# Nanobody variants against methylated-DNA--protein-cysteine methyltransferase

The target was methylated-DNA--protein-cysteine methyltransferase.

Target sequence: MTNFTEQVLGIIKSIPYGTVMTYGQISTYAGNPRGARQVSRILSSMSKKYGLPWHRVINSKGGISLSGEPGFIQGDLLSSEGVQVENKRINLKDYQHFLD

Starting nanobody, numbered sequentially along its chain: QVQLVESGGGLVQAGGSLRLSCAASGLTVSDYDMAWFRRAPGKEREFVAAIDNLLNIPYYADSVKGRFTISRDHAKNTVSLQMNSLRPEDTAVYYCAAGLDFFFGSVAEPDTYDYWGQGTRVTVSA

The predicted pose of the binder on its target:
Amino acid sequence: MTNFTEQVLGIIKSIPYGTVMTYGQISTYAGNPRGARQVSRILSSMSKKYGLPWHRVINSKGGISLSGEPGFIQGDLLSSEGVQVENKRINLKDYQHFLD
Amino acid sequence: QVQLVESGGGLVQAGGSLRLSCAASGLTVSDYDMAWFRRAPGKEREFVAAIDNLLNIPYYADSVKGRFTISRDHAKNTVSLQMNSLRPEDTAVYYCAAGLDFFFGSVAEPDTYDYWGQGTRVTVSA
Repeated sequence: MTNFTEQVLGIIKSIPYGTVMTYGQISTYAGNPRGARQVSRILSSMSKKYGLPWHRVINSKGGISLSGEPGFIQGDLLSSEGVQVENKRINLKDYQHFLD
Repeated sequence: QVQLVESGGGLVQAGGSLRLSCAASGLTVSDYDMAWFRRAPGKEREFVAAIDNLLNIPYYADSVKGRFTISRDHAKNTVSLQMNSLRPEDTAVYYCAAGLDFFFGSVAEPDTYDYWGQGTRVTVSA
């Protein structure tokens, strides 16, 4: 497992209940500002294995990018945590988590 | 080393059924996005069905919805495609595929899959 992957896993695990982070935000914290696609691949391959809160990761526009049933499931999970979701969009000003 | 081996193809009359199986070695089918694609003579590969690794949601091409069912068998490490109400246009070589890219790609795009079987032929006679 690479250092970048370890950092991404740690950051994703740390996203608090009822908050979100963006793919680009996570990749920047993990040391590669251009690594948003790699974050998405880590979520795809490792969410099940590590029990990641994958539903708390959204795009830079505050949007749920998953289409169809998975997108609805992500929205429902966020809503169950008190996050306001409208038309697959979240207001980042209200819900985006930042590391110190 | 990853291998995907399809079986269960053959000749069947229209309206009939077949069950295809894909045996995997070198990967665990429940940990991957698993898919079936097909290639009819003179045509490009087209998506048939998939099941994602995270939520176990099945996806189907519109042309097969309601007739085909994808499933996994963890104990046997296989993915199956139950094909009912077969039509002559279902005639093709069917390929099993595996990948890990459900957040990025369309499950329907061949490029989202890293591993491919050699295929099994299905012929549906009128």

All structures and binding effects described here were computed, not measured.

## 1. Phe103Val and Phe104Glu

Computationally, the binder carrying Phe103Val and Phe104Glu bound far less favorably than the starting design. In CDR3, Phe103 had lain against target Leu43, Ser44, Trp54 and Leu66, and Phe104 against target Arg37 and Ser40. The variant could not be placed reliably. Losing aromatic bulk over a partly hydrophobic surface was a likely cause, though neither swap was isolated.

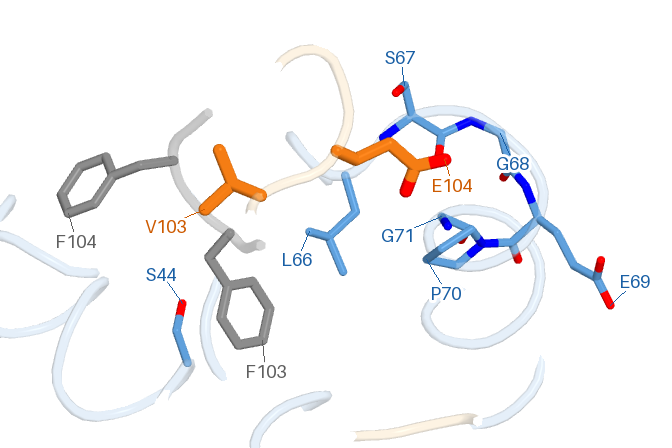
Phe103Val and Phe104Glu laid onto the earlier pose near target Ser44, Leu66 and Pro70, with old side chains gray, new ones orange and target residues blue. The close-ups each come from a single predicted structure, whose polar contacts are dashed; the description keeps to bonds found in a majority of the models.

## 2. Leu100Asp and Phe103Asp

Within the binder, Leu100Asp and Phe103Asp greatly decreased predicted affinity. Leu100 of CDR3 had rested on target Ser45, and no dependable binding mode emerged after the swaps. Burying a carboxylate among the target leucines and tryptophan that surrounded Phe103 would probably be costly.

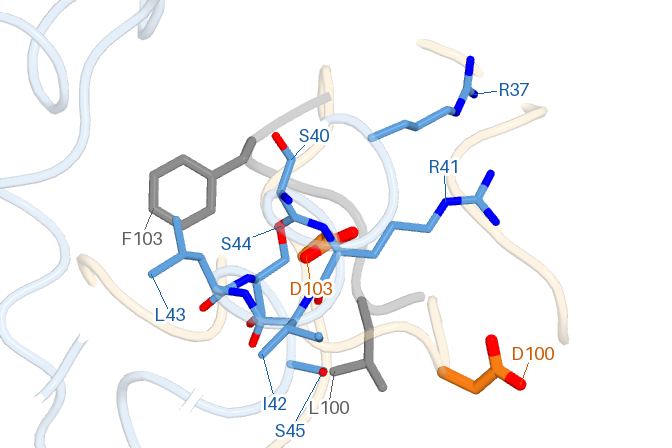
Leu100Asp and Phe103Asp overlaid on the earlier pose, beside target Arg41, Leu43, Ser44 and Ser45.

## 3. Ile57Arg and Phe104Trp

The predicted effect of Ile57Arg with Phe104Trp on binding was unfavorable. Ile57 in CDR2 had contacted target Glu69 and Pro70. Arginine could in principle pair with that glutamate, and tryptophan kept position 104 aromatic, but the modelled complex was too uncertain to show what either did.

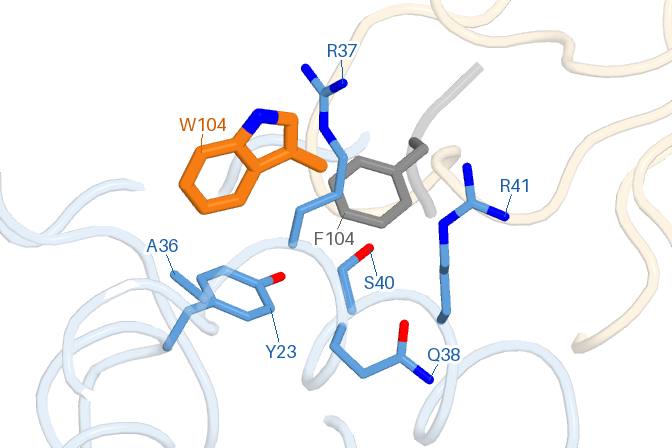
Phe104Trp with target Tyr23, Ala36, Arg37 and Ser40.

## 4. Asp52Val and Ile57Tyr

The computed verdict on Asp52Val with Ile57Tyr was greatly improved binding, and this variant became the current lead. Tyr57 kept the contacts with target Glu69 and Pro70, while CDR2 position 52 had no stable contact before or after. Binder Tyr59 gained a hydrogen bond to the target Ser67 backbone and contact with target Pro70, and binder Leu100 reached target Arg41. Binder Ser30 and Leu54 let go of target Lys48, and Leu54 of target Ser47 too. The loops may have seated better through either swap or both.

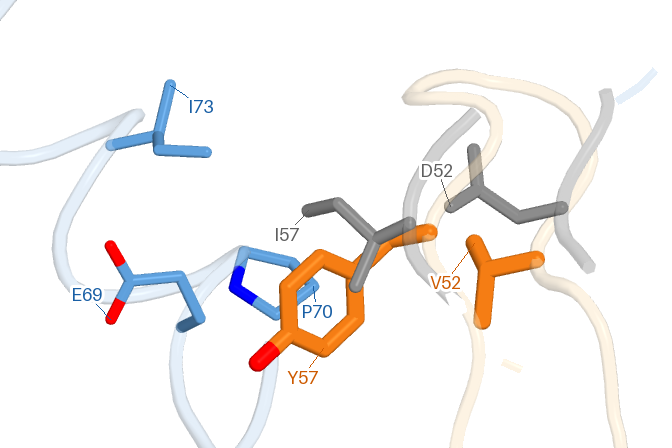
Asp52Val and Ile57Tyr with target Glu69, Pro70 and Ile73.

## 5. Tyr57Ile and Leu100Asn

With Tyr57Ile and Leu100Asn engineered in, the binder was predicted to be a looser partner than the current lead. Ile57 still met target Glu69 and Pro70, but binder Tyr59 lost its bond to target Ser67, suggesting that Tyr57 had helped position it. Asn100 hydrogen-bonded to target Arg41 but gave up the leucine's contacts with target Ser44 and Ser45.

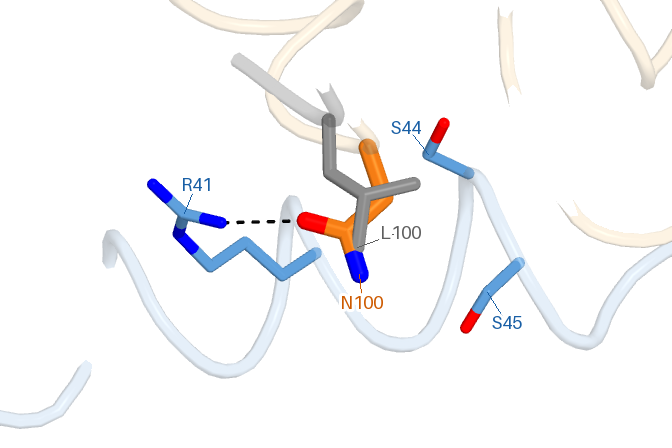
Leu100Asn with target Arg41, Ser44 and Ser45.

## 6. Leu54Arg

In the calculations, the binder carrying Leu54Arg bound much less favorably than the current lead. This CDR2 leucine had leaned on target Trp54, and the arginine variant found no convincing orientation. Replacing a hydrophobic contact with a positive charge near target Lys48 plausibly explained the loss.

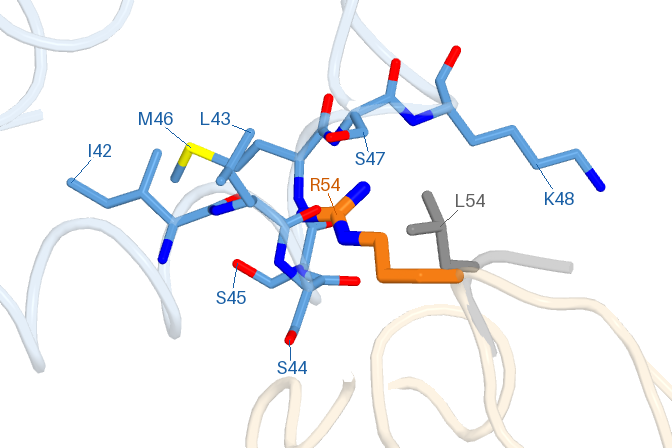
Leu54Arg superimposed on the earlier pose, near target Ser44, Ser47 and Lys48.

## 7. Leu54Phe and Leu55Phe

Within CDR2, Leu54Phe and Leu55Phe decreased modelled affinity. Both rings kept the leucines' partners, with Phe54 adding target Ser47 and Lys48, and Phe55 adding target Leu66. Elsewhere, new hydrogen bonds formed to target Tyr23 and Ser40, while those from binder Asn53 to target Ser44 and binder Phe103 to target Ser65 disappeared. The larger rings may have displaced their neighbors, although the contacts alone did not explain the decline.

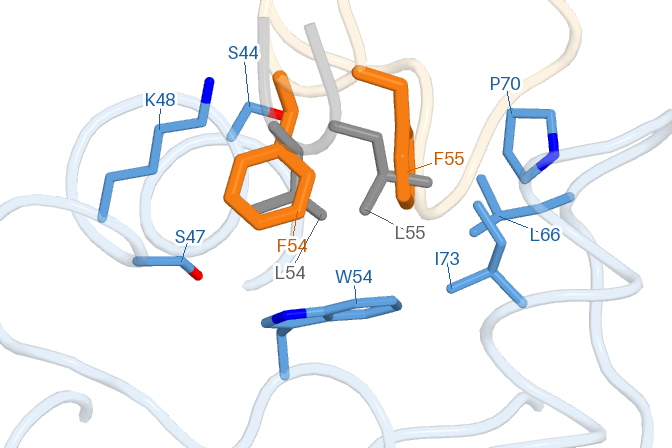
Leu54Phe and Leu55Phe with target Ser47, Lys48, Trp54, Leu66 and Pro70.

## 8. Tyr57Val and Phe104Tyr

Tyr57Val with Phe104Tyr had a strongly unfavorable effect on predicted binding. In the current lead, Phe104 fitted among target Tyr23, Ala36, Arg37 and Ser40; the variant gave no trustworthy placement. The added hydroxyl may have fitted poorly there, or valine may have covered target Glu69 and Pro70 less well.

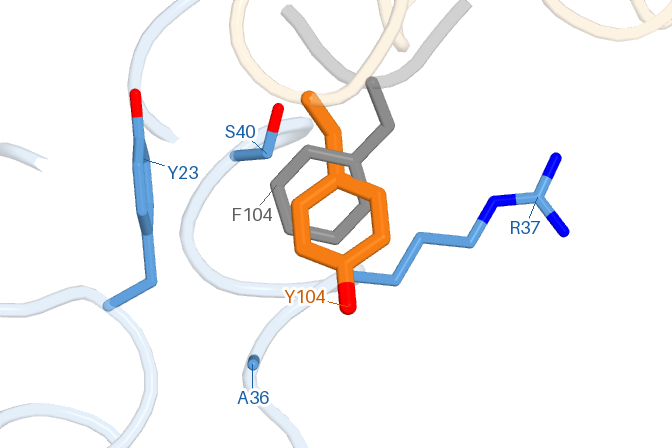
Phe104Tyr with target Tyr23, Ala36, Arg37 and Ser40.

## 9. Phe103Asn

For Phe103Asn, the computed verdict was sharply worsened binding. The ring had touched target Tyr23, Ser40, Leu43, Ser44 and Leu66, and with asparagine the binder's position became uncertain. This lone swap showed that position 103 mattered in itself, probably because a small polar amide could not replace the broad nonpolar ring.

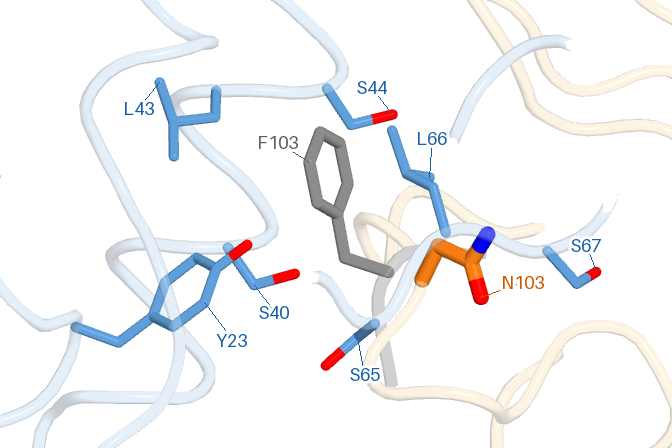
Phe103Asn with target Tyr23, Ser40, Leu43, Ser44 and Leu66.

## 10. Asn53Tyr and Leu100Tyr

Introducing Asn53Tyr and Leu100Tyr was predicted to give the target a far looser partner. Asn53 in CDR2 and the backbone of Leu100 had both hydrogen-bonded to target Ser44. No reliable complex was obtained, perhaps because two bulky rings crowded the same stretch of target helix.

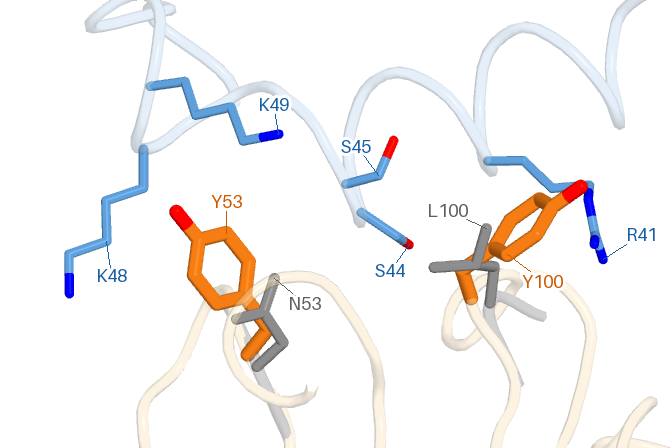
Asn53Tyr and Leu100Tyr laid onto the earlier pose, near target Arg41, Ser44, Ser45 and Lys48.

## 11. Leu55Trp and Phe104Trp

Computationally, the binder with Leu55Trp and Phe104Trp bound less well than the current lead. Trp55 met the same target residues as leucine had (Trp54, Pro70 and Ile73), while Trp104 retained target Ala36, Arg37 and Ser40 but lost Tyr23. Neither indole gained a partner, suggesting that extra bulk offered little at these sites.

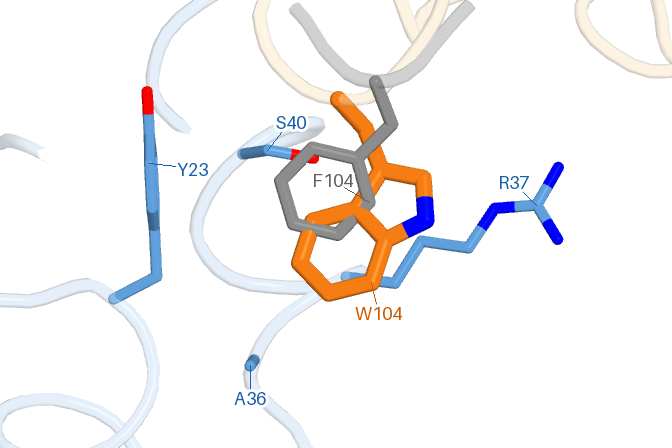
Phe104Trp beside target Tyr23, Ala36, Arg37 and Ser40.

## 12. Leu55Ile and Leu100Arg

The swaps Leu55Ile and Leu100Arg steeply lowered the binder's predicted affinity. New contacts could not be assigned with confidence. Arginine would have brought like charge toward target Arg41, and a β-branched isoleucine might have fitted poorly against target Trp54, Pro70 and Ile73, but their shares remained unresolved.

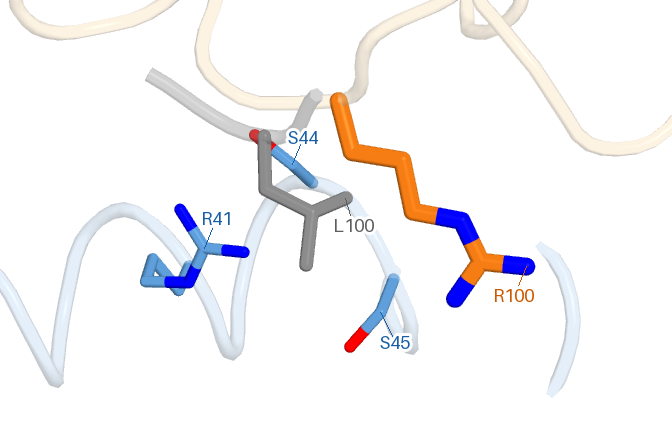
Leu100Arg with target Arg41, Ser44 and Ser45.

## 13. Ser30Asn and Val107Pro

The computed effect of Ser30Asn with Val107Pro on binding was favorable, and both were carried forward. Neither original residue had held a steady contact. Asn30 in CDR1 only grazed target Lys48, as Pro107 in CDR3 did target Ser67. Such marginal contacts explained little, though proline may have stiffened its loop.

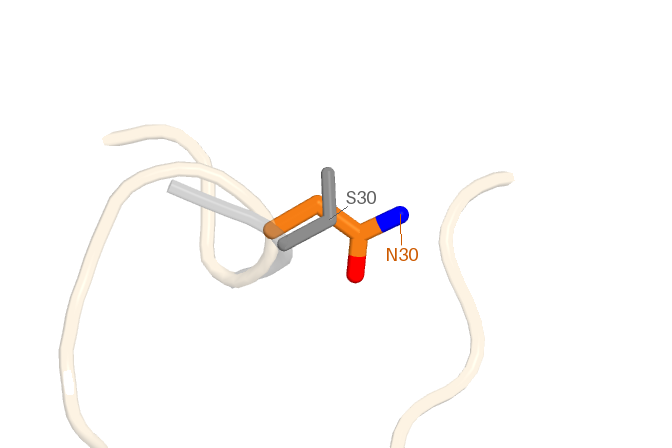
Ser30Asn, with no target residue near enough to be drawn.

## 14. Val52Ile and Asn56Asp

The verdict on Val52Ile with Asn56Asp was improved predicted binding, and the pair joined the current lead. Neither CDR2 position had engaged the target consistently. Asp56 now formed a salt bridge with target Lys48 and Ile52 brushed target Leu66 and Pro70, while binder Phe102 eased away from that leucine. Charge pairing was an appealing explanation, but the isoleucine may also have contributed.

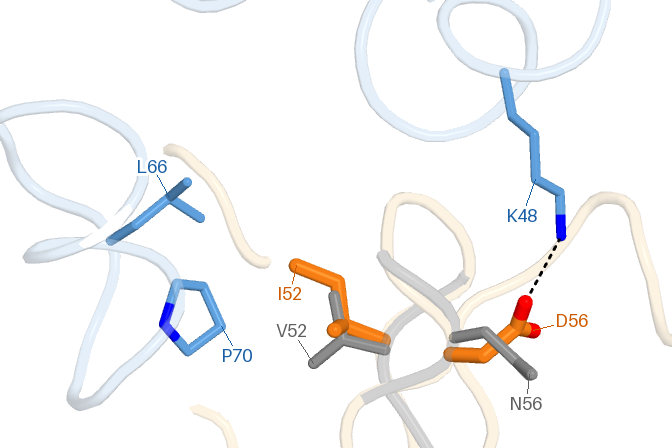
Val52Ile and Asn56Asp with target Lys48, Leu66 and Pro70.

## 15. Asn53Glu

With Asn53Glu built in, the binder was expected to be a much looser partner. Asn53 had hydrogen-bonded to target Lys48 and the backbone of target Ser44; glutamate kept only its own backbone bond to the lysine. The binder's Asp56 salt bridge and the Phe103 bond to target Ser65 also vanished. A carboxylate cannot donate a hydrogen bond as an amide does, which probably outweighed any attraction to the lysine.

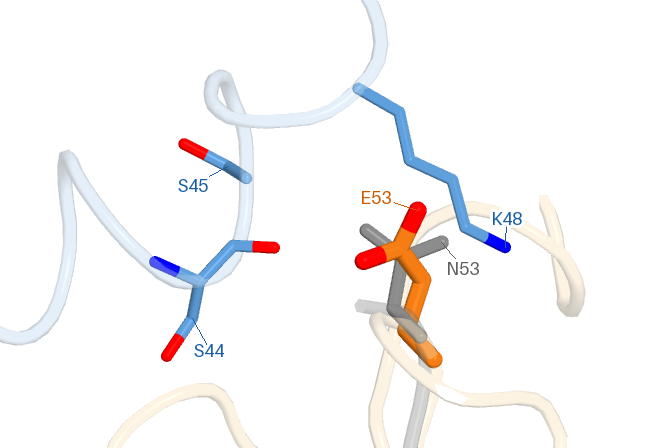
Asn53Glu with target Ser44, Ser45 and Lys48.

## 16. Phe104Thr

As modelled, the binder carrying Phe104Thr bound comparably to the current lead, and the swap was not retained. Threonine kept contact with target Tyr23 but lost Ala36, Arg37 and Ser40. Binder Pro107 settled onto target Ser67, and binder Phe103 lost its bond to target Ser65. The ring at 104 thus appeared dispensable in this background.

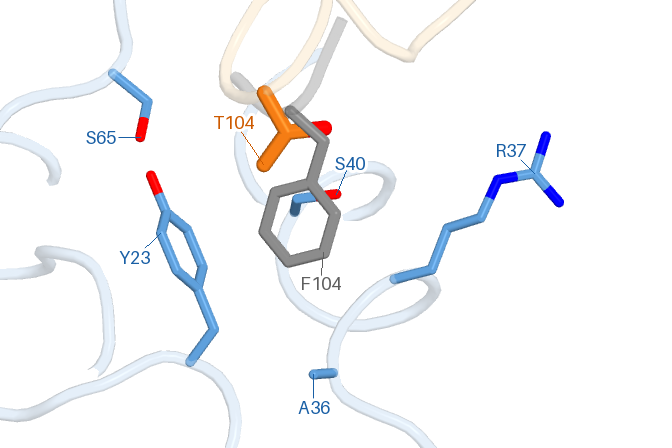
Phe104Thr with target Tyr23, Ala36, Arg37, Ser40 and Ser65.

## 17. Asn30Ala

Within CDR1, Asn30Ala increased predicted affinity and entered the current lead. Asparagine had made no persistent contact in the preceding lead, and alanine merely skimmed target Lys48. Binder Ile52 and Pro107 sat more firmly against target Pro70 and Ser67, respectively, so the benefit was probably indirect.

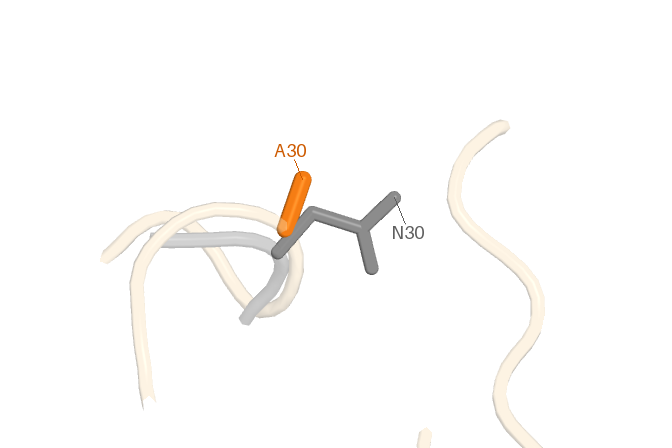
Asn30Ala, with no target residue close enough to appear.

## 18. Ala30Trp and Asn53Gln

Ala30Trp with Asn53Gln had a highly unfavorable computed effect on binding. Tryptophan, like alanine, scarcely reached target Lys48. Gln53 preserved the bond to the target Ser44 backbone but lost those to the lysine, and binder Phe103 left target Ser40. The longer amide may have been unable to bridge both partners, although a penalty from tryptophan could not be excluded.

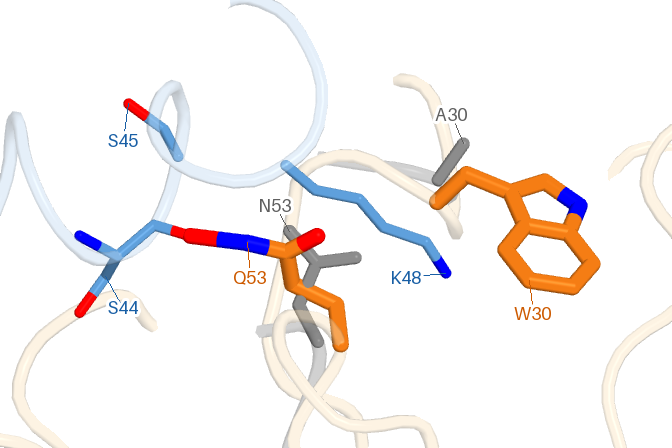
Ala30Trp and Asn53Gln with target Ser44, Ser45 and Lys48.

## 19. Asp31Asn and Phe102Trp

The predicted verdict on Asp31Asn with Phe102Trp was greatly worsened binding. In CDR1, Asn31 exchanged a salt bridge with target Lys49 for faint contact with target Ser44 and Ser45. In CDR3, Trp102 pressed against target Leu66, which phenylalanine had only brushed, while Pro107 lost target Ser67. Either the missing charge or the added bulk could have been responsible.

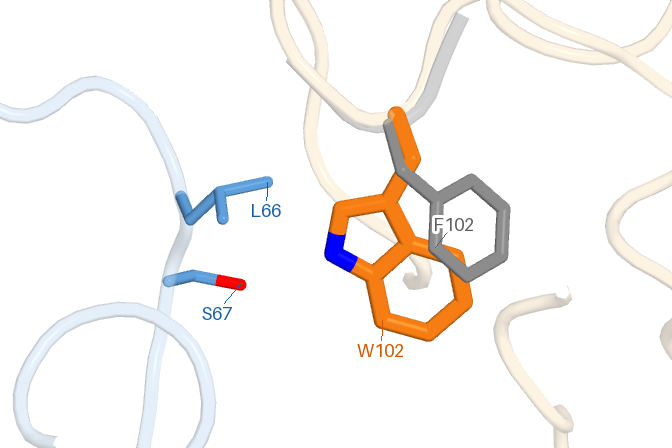
Phe102Trp with target Leu66 and Ser67.

## The best design and what the target favored

Variant 17 was the best overall, with far better predicted binding than the start. It carried Ser30Ala, Asp52Ile, Asn56Asp, Ile57Tyr and Val107Pro.

Final sequence: QVQLVESGGGLVQAGGSLRLSCAASGLTVADYDMAWFRRAPGKEREFVAAIINLLDYPYYADSVKGRFTISRDHAKNTVSLQMNSLRPEDTAVYYCAAGLDFFFGSPAEPDTYDYWGQGTRVTVSA

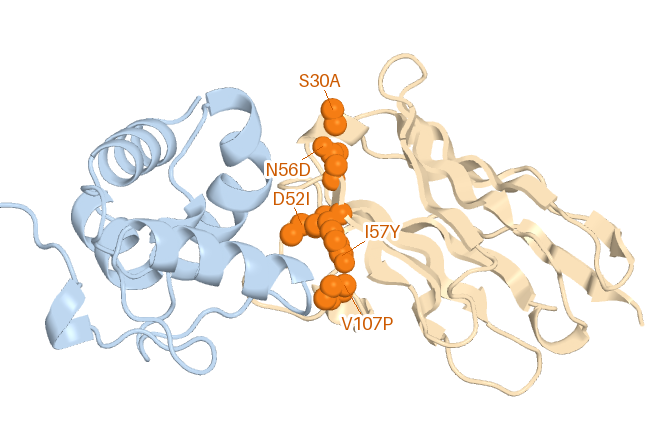
The final complex, with the target pale blue, the binder pale orange and side chains differing from the start as orange spheres.

The predictions favored a hydrophobic center, with binder Phe103 against target Tyr23, Leu43, Trp54 and Leu66, supported by moderately sized leucines at binder positions 54, 55 and 100. Binder Ile52, Tyr57 and Tyr59 covered target Pro70, and binder Pro107 met target Ser67. A short amide suited binder position 53, linking target Ser44 and Lys48, and alanine was preferred to asparagine at 30. Acidic residues matched the target's basic ones: binder Asp31 paired with target Lys49, Asp56 with target Lys48, Asp101 with target Arg37 and Arg41, and Asp114 with target Arg41, though those last two aspartates were never varied.

Single swaps argued against arginine at binder position 54, asparagine at 103 and glutamate at 53, whereas 104 tolerated threonine. With less certainty, because the swaps came in pairs, the predictions also disfavored larger rings at 54, 55, 102 and 104, replacing Leu100 or Tyr57, and neutralizing Asp31.